Substitutions in an antibody against a HypC-family chaperone

A surface that mixes basic, acidic and nonpolar side chains poses an awkward problem, because a binder that covers the greasy parts may also strip water from the charges beside them. The bacterial HypC/HybG/HupF family hydrogenase formation chaperone presented such a site to an antibody Fv. All structures and binding outcomes here were computed, and none should be taken as an experimental finding.

Target sequence: MCLAVPMRLIKFEGVNGIAEIDGVKRNVNLSFIENPEIGDYLIIHAGFAIQKLDEKEAMENIRLIKEMWEMQ

Starting antibody: VH: EVQLVQSGAEVKKPGASVKVSCKASGYSFTDYAYHWVRQAPGQGLEWIGYIDLEVDKITYRRKFQGRVTMTADTSTSTVYMELSSLRSEDTAVYYCARGEFLDDGVDVIAYWGQGTLVTVSS VL: DVQVTQSPSSLSASVGDRVTITCRSSQSLDLFSELVILSWYLHKPGKAPQLLIYETSNRASGVPDRFSGSGSGTDFTLTISSLQPEDFATYYCQQLLPGTTTFGQGTKVEIK

Backbone model:
């Protein structure tokens, strides 16, 4: 259940991208994403981007997850 | 070859500020993130924060929020860390280090500067 | 802040011994396992830290195969299969999470 944290697409070539969230960078496969763009917020599962989120929703999810980590 | 060369040792009084430089060479300066880590005498490594030039993002550890500023000068390929309101417990060796995105898609801290001793004494 | 605790704080061992150092995160990481990068560093006095293991089990370039890493969730292990005289050092685990990174307090390995 590691699907809630959105990551921002920072670069890609074809279906091979790199996504980032606050200092963590990961390879991502974009095969399931229609018209990917730099700056898209992506939900990633098993190395694949499976969904785009809009920026407002992504930022709220990021905020909530960070608050959860800091409370532990 | 990747190199990170830091400025020399500093002696400061409590309440002063220090600015440590870290000059990069051997690669494209702006494609990377730069971390600052310190080690006080007899203590372990303590992360201070990073400046990510690839995505124009700066993050400070909460403990240092409000006292630390990280900047970069692309014309000299140099990152800086400034720590203000110094106290005796800020005495430490300060390291800059470059983040590295390895071939298997993992971001690590692989290349370190030589360290800069900052001594805070009255 | 997320905390990482190493065990033991120090140990003494003989050349040829198998040494195991553990690292435990204060957070359960199963929920966010794709976002956690756990690494191991070696640090000798007067030198910069050296990356040994990244992403739990991958050896960095030039690191001898006597060093290995394993683990998942909150518990991670660095193993030195046959301790050598040059392995005297302090070892740190490092946990990278979004927005923060944390080093363990260190494990000092002394050669008998």
């Amino acid at each position: 259940m590691c699907l809630a944290v959105p990551m921002r697409l920072i670069k890609f070539e074809g279906v091979n991208g790199i996504a980032e969230i606050d200092g963590v960078k990961r390879n991502v496969n974009l095969s399931f994403i229609e018209n990917p763009e730099i700056g898209d917020y992506l939900i990633i599962h098993a190395g694949f981007a499976i969904q785009k989120l809009d920026e407002k929703e992504a930022m709220e999810n990021i905020r909530l997850i960070k608050e959860m980590w800091e409370m532990q | 070859e990747v190199q990170l060369v830091q400025s020399g040792a500093e002696v400061k009084k409590p309440g002063a500020s220090v600015k440590v430089s870290c000059k990069a060479s051997g690669y494209s300066f702006t494609d990377y993130a730069y971390h600052w880590v310190r080690q006080a005498p007899g203590q372990g490594l303590e992360w201070i924060g990073y400046i990510d030039l690839e995505v124009d993002k700066i993050t400070y550890r909460r403990k240092f929020q409000g006292r630390v500023t990280m900047t970069a000068d692309t014309s000299t390929s140099t990152v800086y860390m400034e720590l203000s309101s110094l106290r005796s417990e800020d005495t430490a060796v300060y390291y800059c280090a470059r983040g590295e995105f390895l071939d298997d898609g993992v971001d690590v801290i692989a290349y370190w500067g030589q360290g800069t001793l900052v001594t805070v004494s009255s | 802040d997320v905390q990482v605790t190493q065990s033991p704080s120090s140990l003494s061992a003989s050349v040829g011994d198998r040494v195991t150092i553990t690292c435990r995160s204060s957070q359960s990481l199963d929920l966010f396992s794709e976002l956690v990068i756990l690494s191991w560093y070696l640090h000798k006095p007067g030198k910069a830290p050296q990356l040994l293991i990244y992403e739990t089990s991958n050896r960095a370039s030039g690191v001898p195969d006597r060093f290995s890493g394993s683990g998942s969730g909150t518990d991670f292990t660095l193993t030195i299969s046959s301790l050598q005289p040059e392995d005297f050092a302090t070892y740190y685990c490092q946990q990278l999470l979004p927005g923060t990174t944390t080093f363990g307090q260190g494990t000092k390995v002394e050669i008998k």

The prefixes H: and L: mark the antibody's heavy and light chains, and residues without a prefix belong to the target. Numbering runs sequentially along each chain.

Candidate 1 introduced H:F101L and L:S33P into the starting design. H:F101, in CDR-H3, had rested against I18, K25, R26 and N27, while L:S33, in CDR-L1, had only grazed R26. Against the target, the variant was predicted to perform better than the start, and it became the running best. The leucine kept all but the N27 contact, and the proline's backbone hydrogen-bonded to R26. Elsewhere, H:D107 gained a hydrogen bond to the K25 backbone. Proline may have steadied its loop, although the pairing left the credit unassigned.

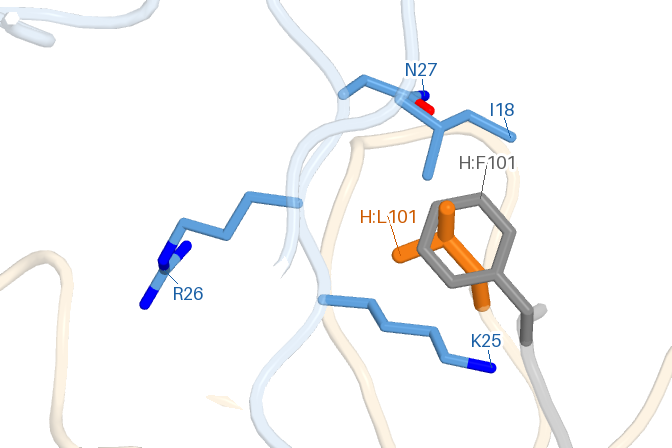
H:F101L beside I18, K25, R26 and N27, with the old side chain gray, the new one orange and target residues blue. Here and below, any dashes link polar atoms that lie close in one sampled model; the text follows the consensus of the predictions, so the two can differ.

Candidate 2 combined L:L35V in CDR-L1 with L:G99T in CDR-L3. The leucine had touched V5 and W69, and the glycine had shared a backbone hydrogen bond with D22. This binder was computed to bind about as strongly as the running best and was set aside. The valine traded W69 for M7, while the threonine kept the backbone bond and leaned on D22 and K66. Added contact did not amount to a gain.

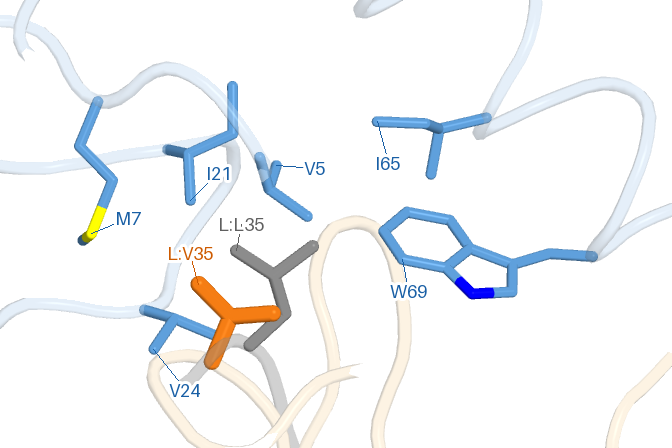
L:L35V among V5, M7, I21, V24, I65 and W69.

Candidate 3 carried H:E54K in CDR-H2, where the glutamate had lain against I10 and formed salt bridges with K11 and K25. Next to the running best, the variant was predicted to bind worse, and it was dropped. The lysine could not be placed reliably. Reversing the charge probably replaced attraction to the target's lysines with repulsion.

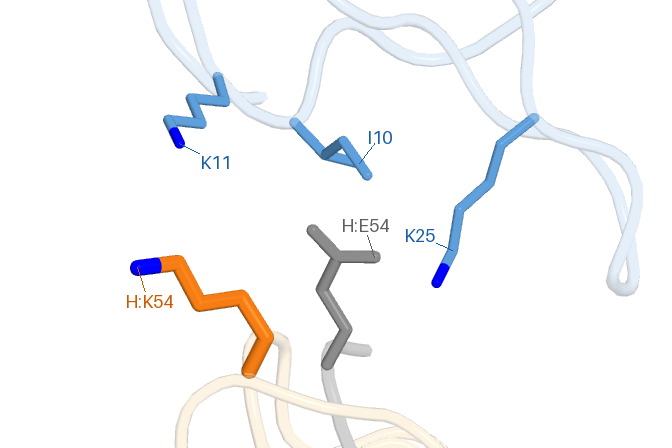
H:E54K near I10, K11 and K25.

Candidate 4 paired H:G105S in CDR-H3 with L:E34L in CDR-L1. The glycine had brushed K25, R26 and N27, and the glutamate's backbone had hydrogen-bonded to R26. The modelled grip on the target loosened, so neither substitution was kept. The serine remained at the fringe, while the leucine preserved the backbone bond and reached I44. However, H:D107 lost its bond to K25, and L:F32 left target residue L3. Small shifts in either loop could have been responsible.

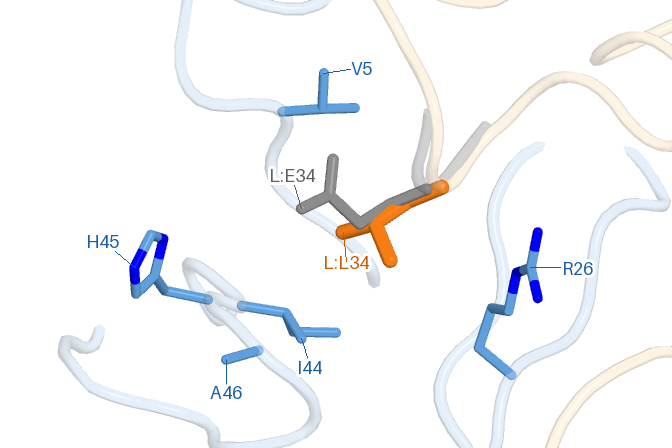
L:E34L with V5, R26, I44, H45 and A46.

Candidate 5 joined H:D52T in CDR-H2 to L:Q27G in CDR-L1. The aspartate had formed a salt bridge with K25 while sitting near the like-charged E20. The glutamine had lain against W69 and Q72 and hydrogen-bonded to the W69 backbone. The modelled complex suggested looser binding, and the running best stood. Neither new residue had a well-defined placement. Each substitution removed a side chain engaged with the target, so either might have caused the decline.

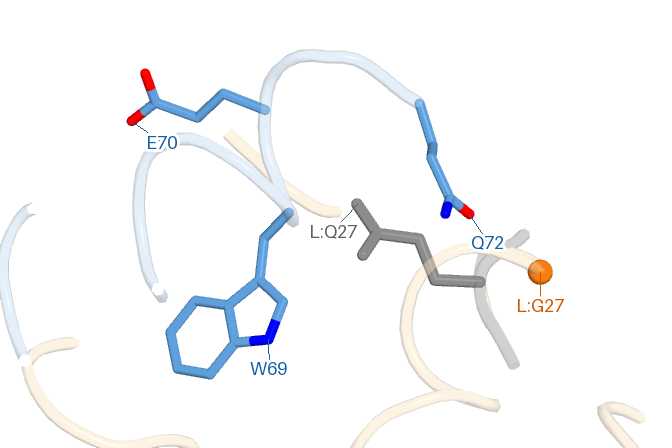
L:Q27G beside W69, E70 and Q72.

Candidate 6 made the substitution H:D103N in CDR-H3, where the aspartate's backbone had hydrogen-bonded to N27. In the prediction, the binder performed much like the running best, which was retained. The asparagine only skimmed N27, suggesting that neither the charge nor that bond contributed much.

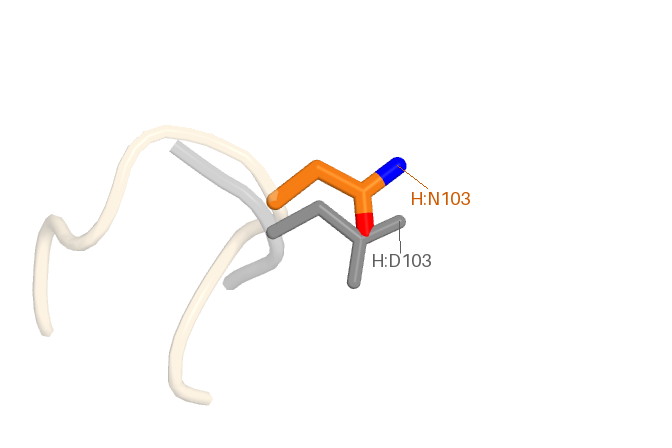
H:D103N, with no target residue close enough to be drawn.

Candidate 7 combined H:G105A with L:P33S. The glycine had lightly touched K25, R26 and N27, and the proline's backbone had bonded to R26. Against the target, the variant was predicted to perform worse than the running best and was discarded. The alanine stayed peripheral, the serine held no lasting contact, and H:D107 again lost its bond to K25. This fitted a useful role for the proline, though an effect of the alanine could not be excluded.

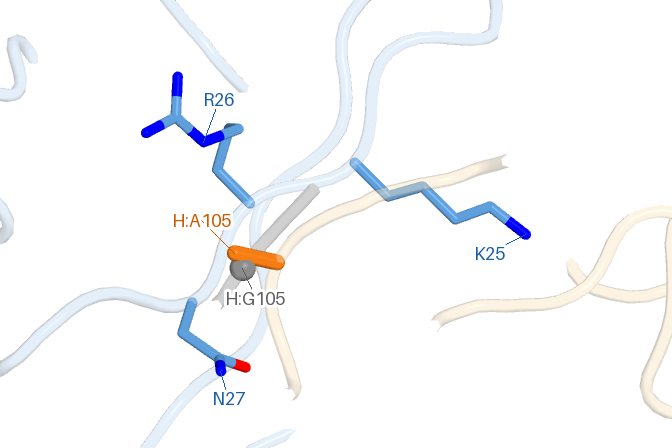
H:G105A near K25, R26 and N27.

Candidate 8 carried L:F32V in CDR-L1. The phenylalanine had covered a nonpolar patch formed by the target's L3, V5, I65, M68 and W69. This binder was expected to bind about as strongly as the running best, and the phenylalanine stayed. The valine reached only V5 and W69, so the ring's wider coverage was apparently dispensable.

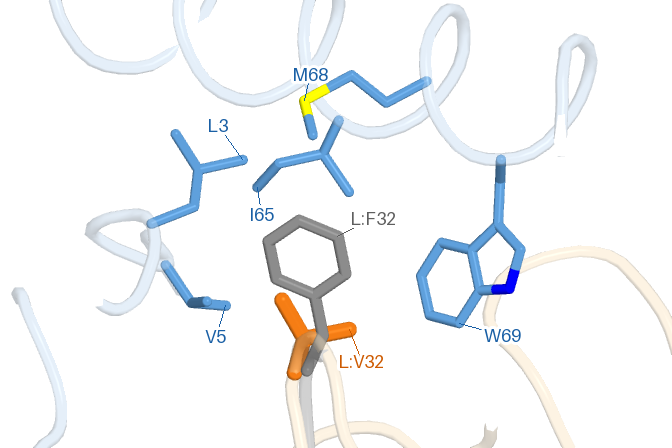
L:F32V against target residues L3, V5, I65, M68 and W69.

Candidate 9 altered neighbours in CDR-H3 through H:D103E and H:D104T. The backbone of H:D103 had bonded to N27, whereas H:D104 had lacked a regular partner on the target. Next to the running best, the variant bound about equally well in the model and was not adopted. The glutamate just brushed N27, the threonine remained unengaged, and L:E34 gained a salt bridge with R26. Both positions seemed tolerant, probably because their side chains had little to do with the target.

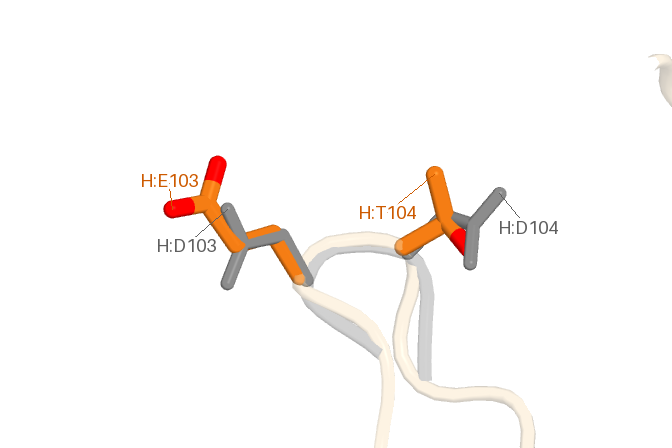
H:D103E and H:D104T, with no target residue near enough to show.

Candidate 10 introduced L:L35I where the leucine had met V5 and W69. The predicted grip neither tightened nor loosened appreciably, leaving the running best in place. The isoleucine touched V5, M7 and I21, and nearby L:L31 gained a backbone hydrogen bond with target residue L3. The exchange appeared to swap one adequate nonpolar fit for another.

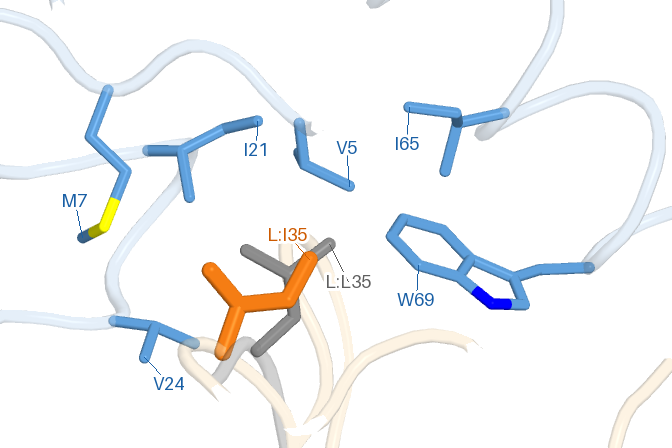
L:L35I among V5, M7, I21, V24, I65 and W69.

Candidate 11 carried H:D52N, replacing the aspartate that had paired with K25 close to E20. The modelled complex suggested looser binding than in the running best, so the aspartate was kept. The asparagine found no stable contact, H:Y50 lost its hold on G23, and H:E54 came away from I10. Because asparagine is nearly the same shape as aspartate but neutral, the result implied that attraction to K25 outweighed any repulsion from E20.

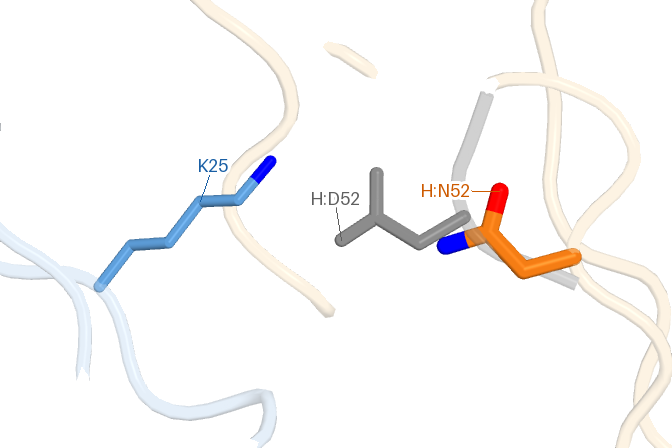
H:D52N beside K25.

Candidate 12 combined H:L101F with L:L35V. The heavy-chain leucine had contacted I18, K25 and R26, and the light-chain leucine V5 and W69. The binder was predicted to outperform the running best, and both substitutions were carried forward. The restored ring extended to N27, and the valine met V5 and M7. H:G105 and H:D107 formed backbone-to-backbone hydrogen bonds with N27 and K25, respectively, while H:V106 settled against R26. The ring may have helped align CDR-H3 along this target strand. L:L35V had brought no gain alongside a different partner in candidate 2, but that comparison isolated neither substitution.

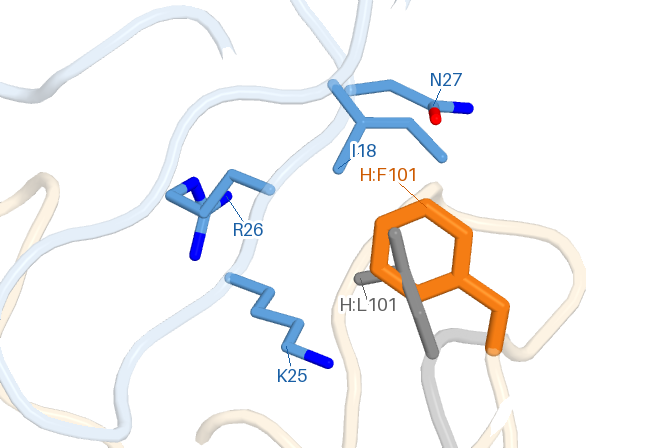
H:L101F with I18, K25, R26 and N27.

Candidate 13 placed H:G99T at the base of CDR-H3, where the glycine had made no consistent contact with the target. The variant performed better than the running best in the prediction and took its place. The threonine did not engage the target either. Elsewhere, L:V35 shifted from M7 to W69, H:V106 left R26, and L:L97 left W69. These contacts did not explain the gain, although replacing a flexible glycine with a branched residue might have restrained the loop.

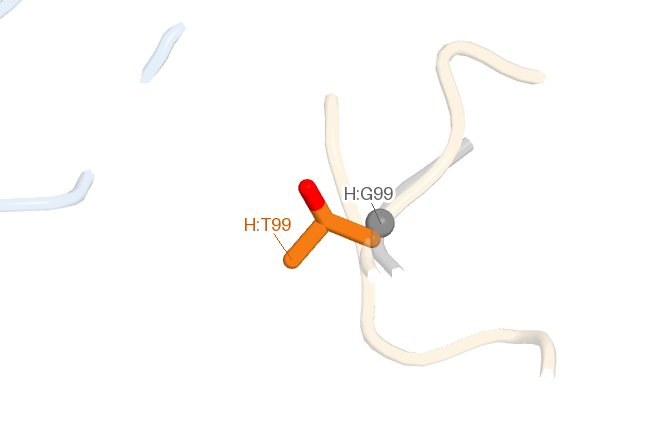
H:G99T, with no target residue close enough to appear.

Candidate 14 introduced H:F101T where the ring had lain across I18, K25 and R26. The computed grip loosened greatly, and the phenylalanine was retained. The threonine made no sustained contact, while H:E54 lost I10 and L:V35 lost W69. A short, polar side chain probably could not cover I18 and the hydrocarbon stems of K25 and R26 as phenylalanine or leucine had.

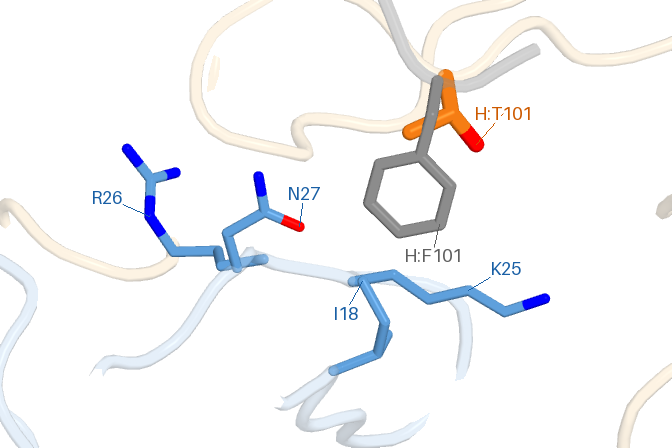
H:F101T near I18, K25, R26 and N27.

Candidate 15 paired H:G105E with L:E34F. The glycine had shared a backbone hydrogen bond with N27. L:E34 had formed a salt bridge with R26, touched I44 and bonded to the A46 backbone. The modelled complex suggested essentially unchanged binding, and the running best remained. H:E105 kept the N27 bond and made its own salt bridge with R26, while L:F34 spread over M7, R26, V28, I44 and G47 and bonded to R26 through its backbone. The relocated charge and new packing may have offset what was lost.

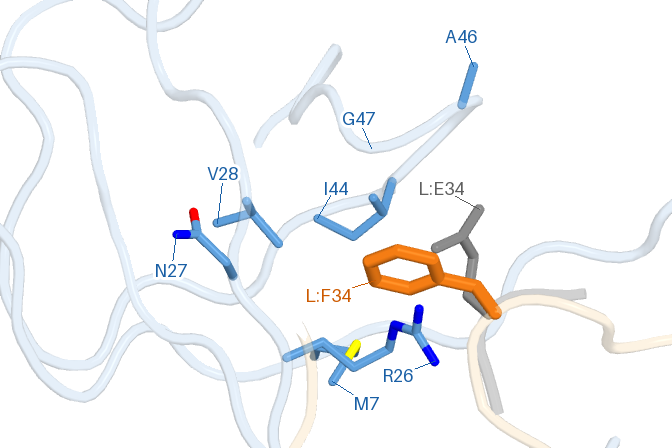
L:E34F among M7, R26, N27, V28, I44, A46 and G47.

Candidate 16 carried L:P98T in CDR-L3, where the proline had nestled against I21, V24 and W69. The binder was predicted to underperform the running best and was not kept. The threonine retained I21 and W69 but touched D22 in place of V24. Proline's rigid, nonpolar ring probably suited this greasy patch better than a hydroxyl-bearing side chain did.

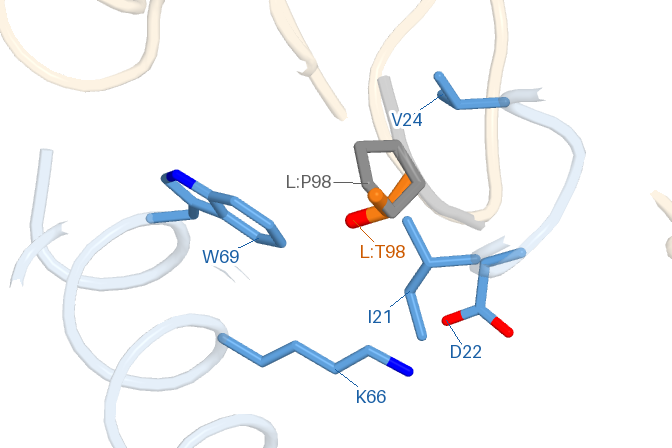
L:P98T beside I21, D22, V24, K66 and W69.

Candidate 17 combined H:F101L with H:G105E. The phenylalanine had covered I18, K25 and R26, and the glycine's backbone had paired with that of N27. This binder was computed to bind about as strongly as the running best, and neither substitution was adopted. The leucine touched only I18, and the glutamate preserved the backbone bond. Leucine seemed to supply enough nonpolar bulk here, though compensation by the glutamate remained possible.

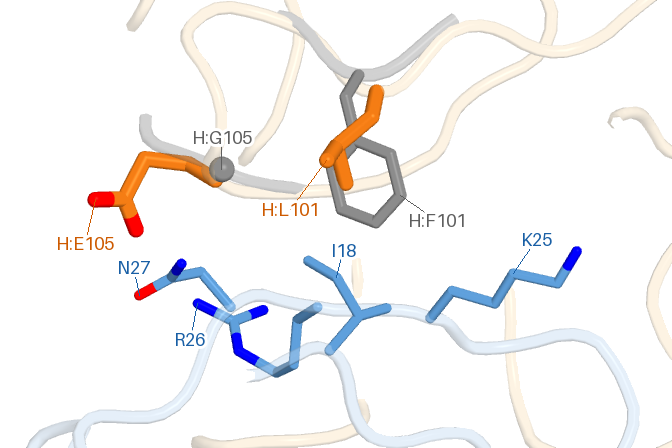
H:F101L and H:G105E with I18, K25, R26 and N27.

The best design overall was candidate 13, which was predicted to bind far better than the start and had a confidently modelled interface. It carried L:S33P, L:L35V and H:G99T, with H:F101 back in its original place.

Final antibody: VH: EVQLVQSGAEVKKPGASVKVSCKASGYSFTDYAYHWVRQAPGQGLEWIGYIDLEVDKITYRRKFQGRVTMTADTSTSTVYMELSSLRSEDTAVYYCARTEFLDDGVDVIAYWGQGTLVTVSS VL: DVQVTQSPSSLSASVGDRVTITCRSSQSLDLFPEVVILSWYLHKPGKAPQLLIYETSNRASGVPDRFSGSGSGTDFTLTISSLQPEDFATYYCQQLLPGTTTFGQGTKVEIK

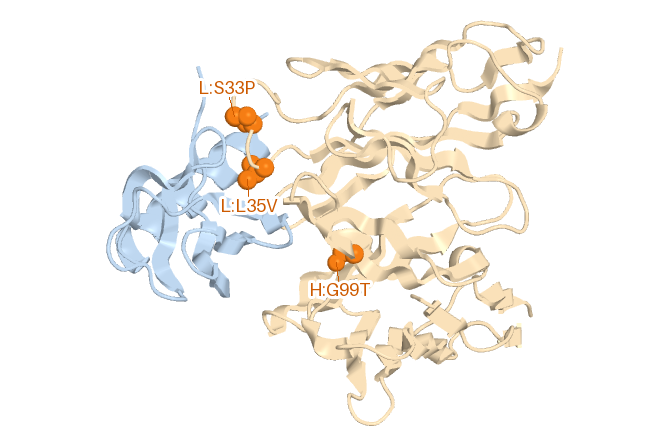
The whole final complex, with the target pale blue, the antibody pale orange and side chains that differ from the start shown as orange spheres.

On the heavy chain, the predictions favored negative charges at H:D52 and H:E54, facing the basic patch of K25 and K11. They also favored a large nonpolar side chain at H:F101 against I18, with leucine a workable alternative in the combinations tried. In the best design, CDR-H3 paired its backbone with K25 and N27, and threonine was preferred to glycine at H:T99 despite making no direct contact.

On the light chain, they favored proline at L:P98 against I21, V24 and W69, and less certainly at L:P33. Positions 32 and 35 of that chain accepted nonpolar side chains of different sizes near V5, so more coverage alone was no reliable guide. The clearest things to avoid were a small polar residue in place of H:F101, neutralizing H:D52, reversing the charge of H:E54, and exchanging L:P98 for threonine.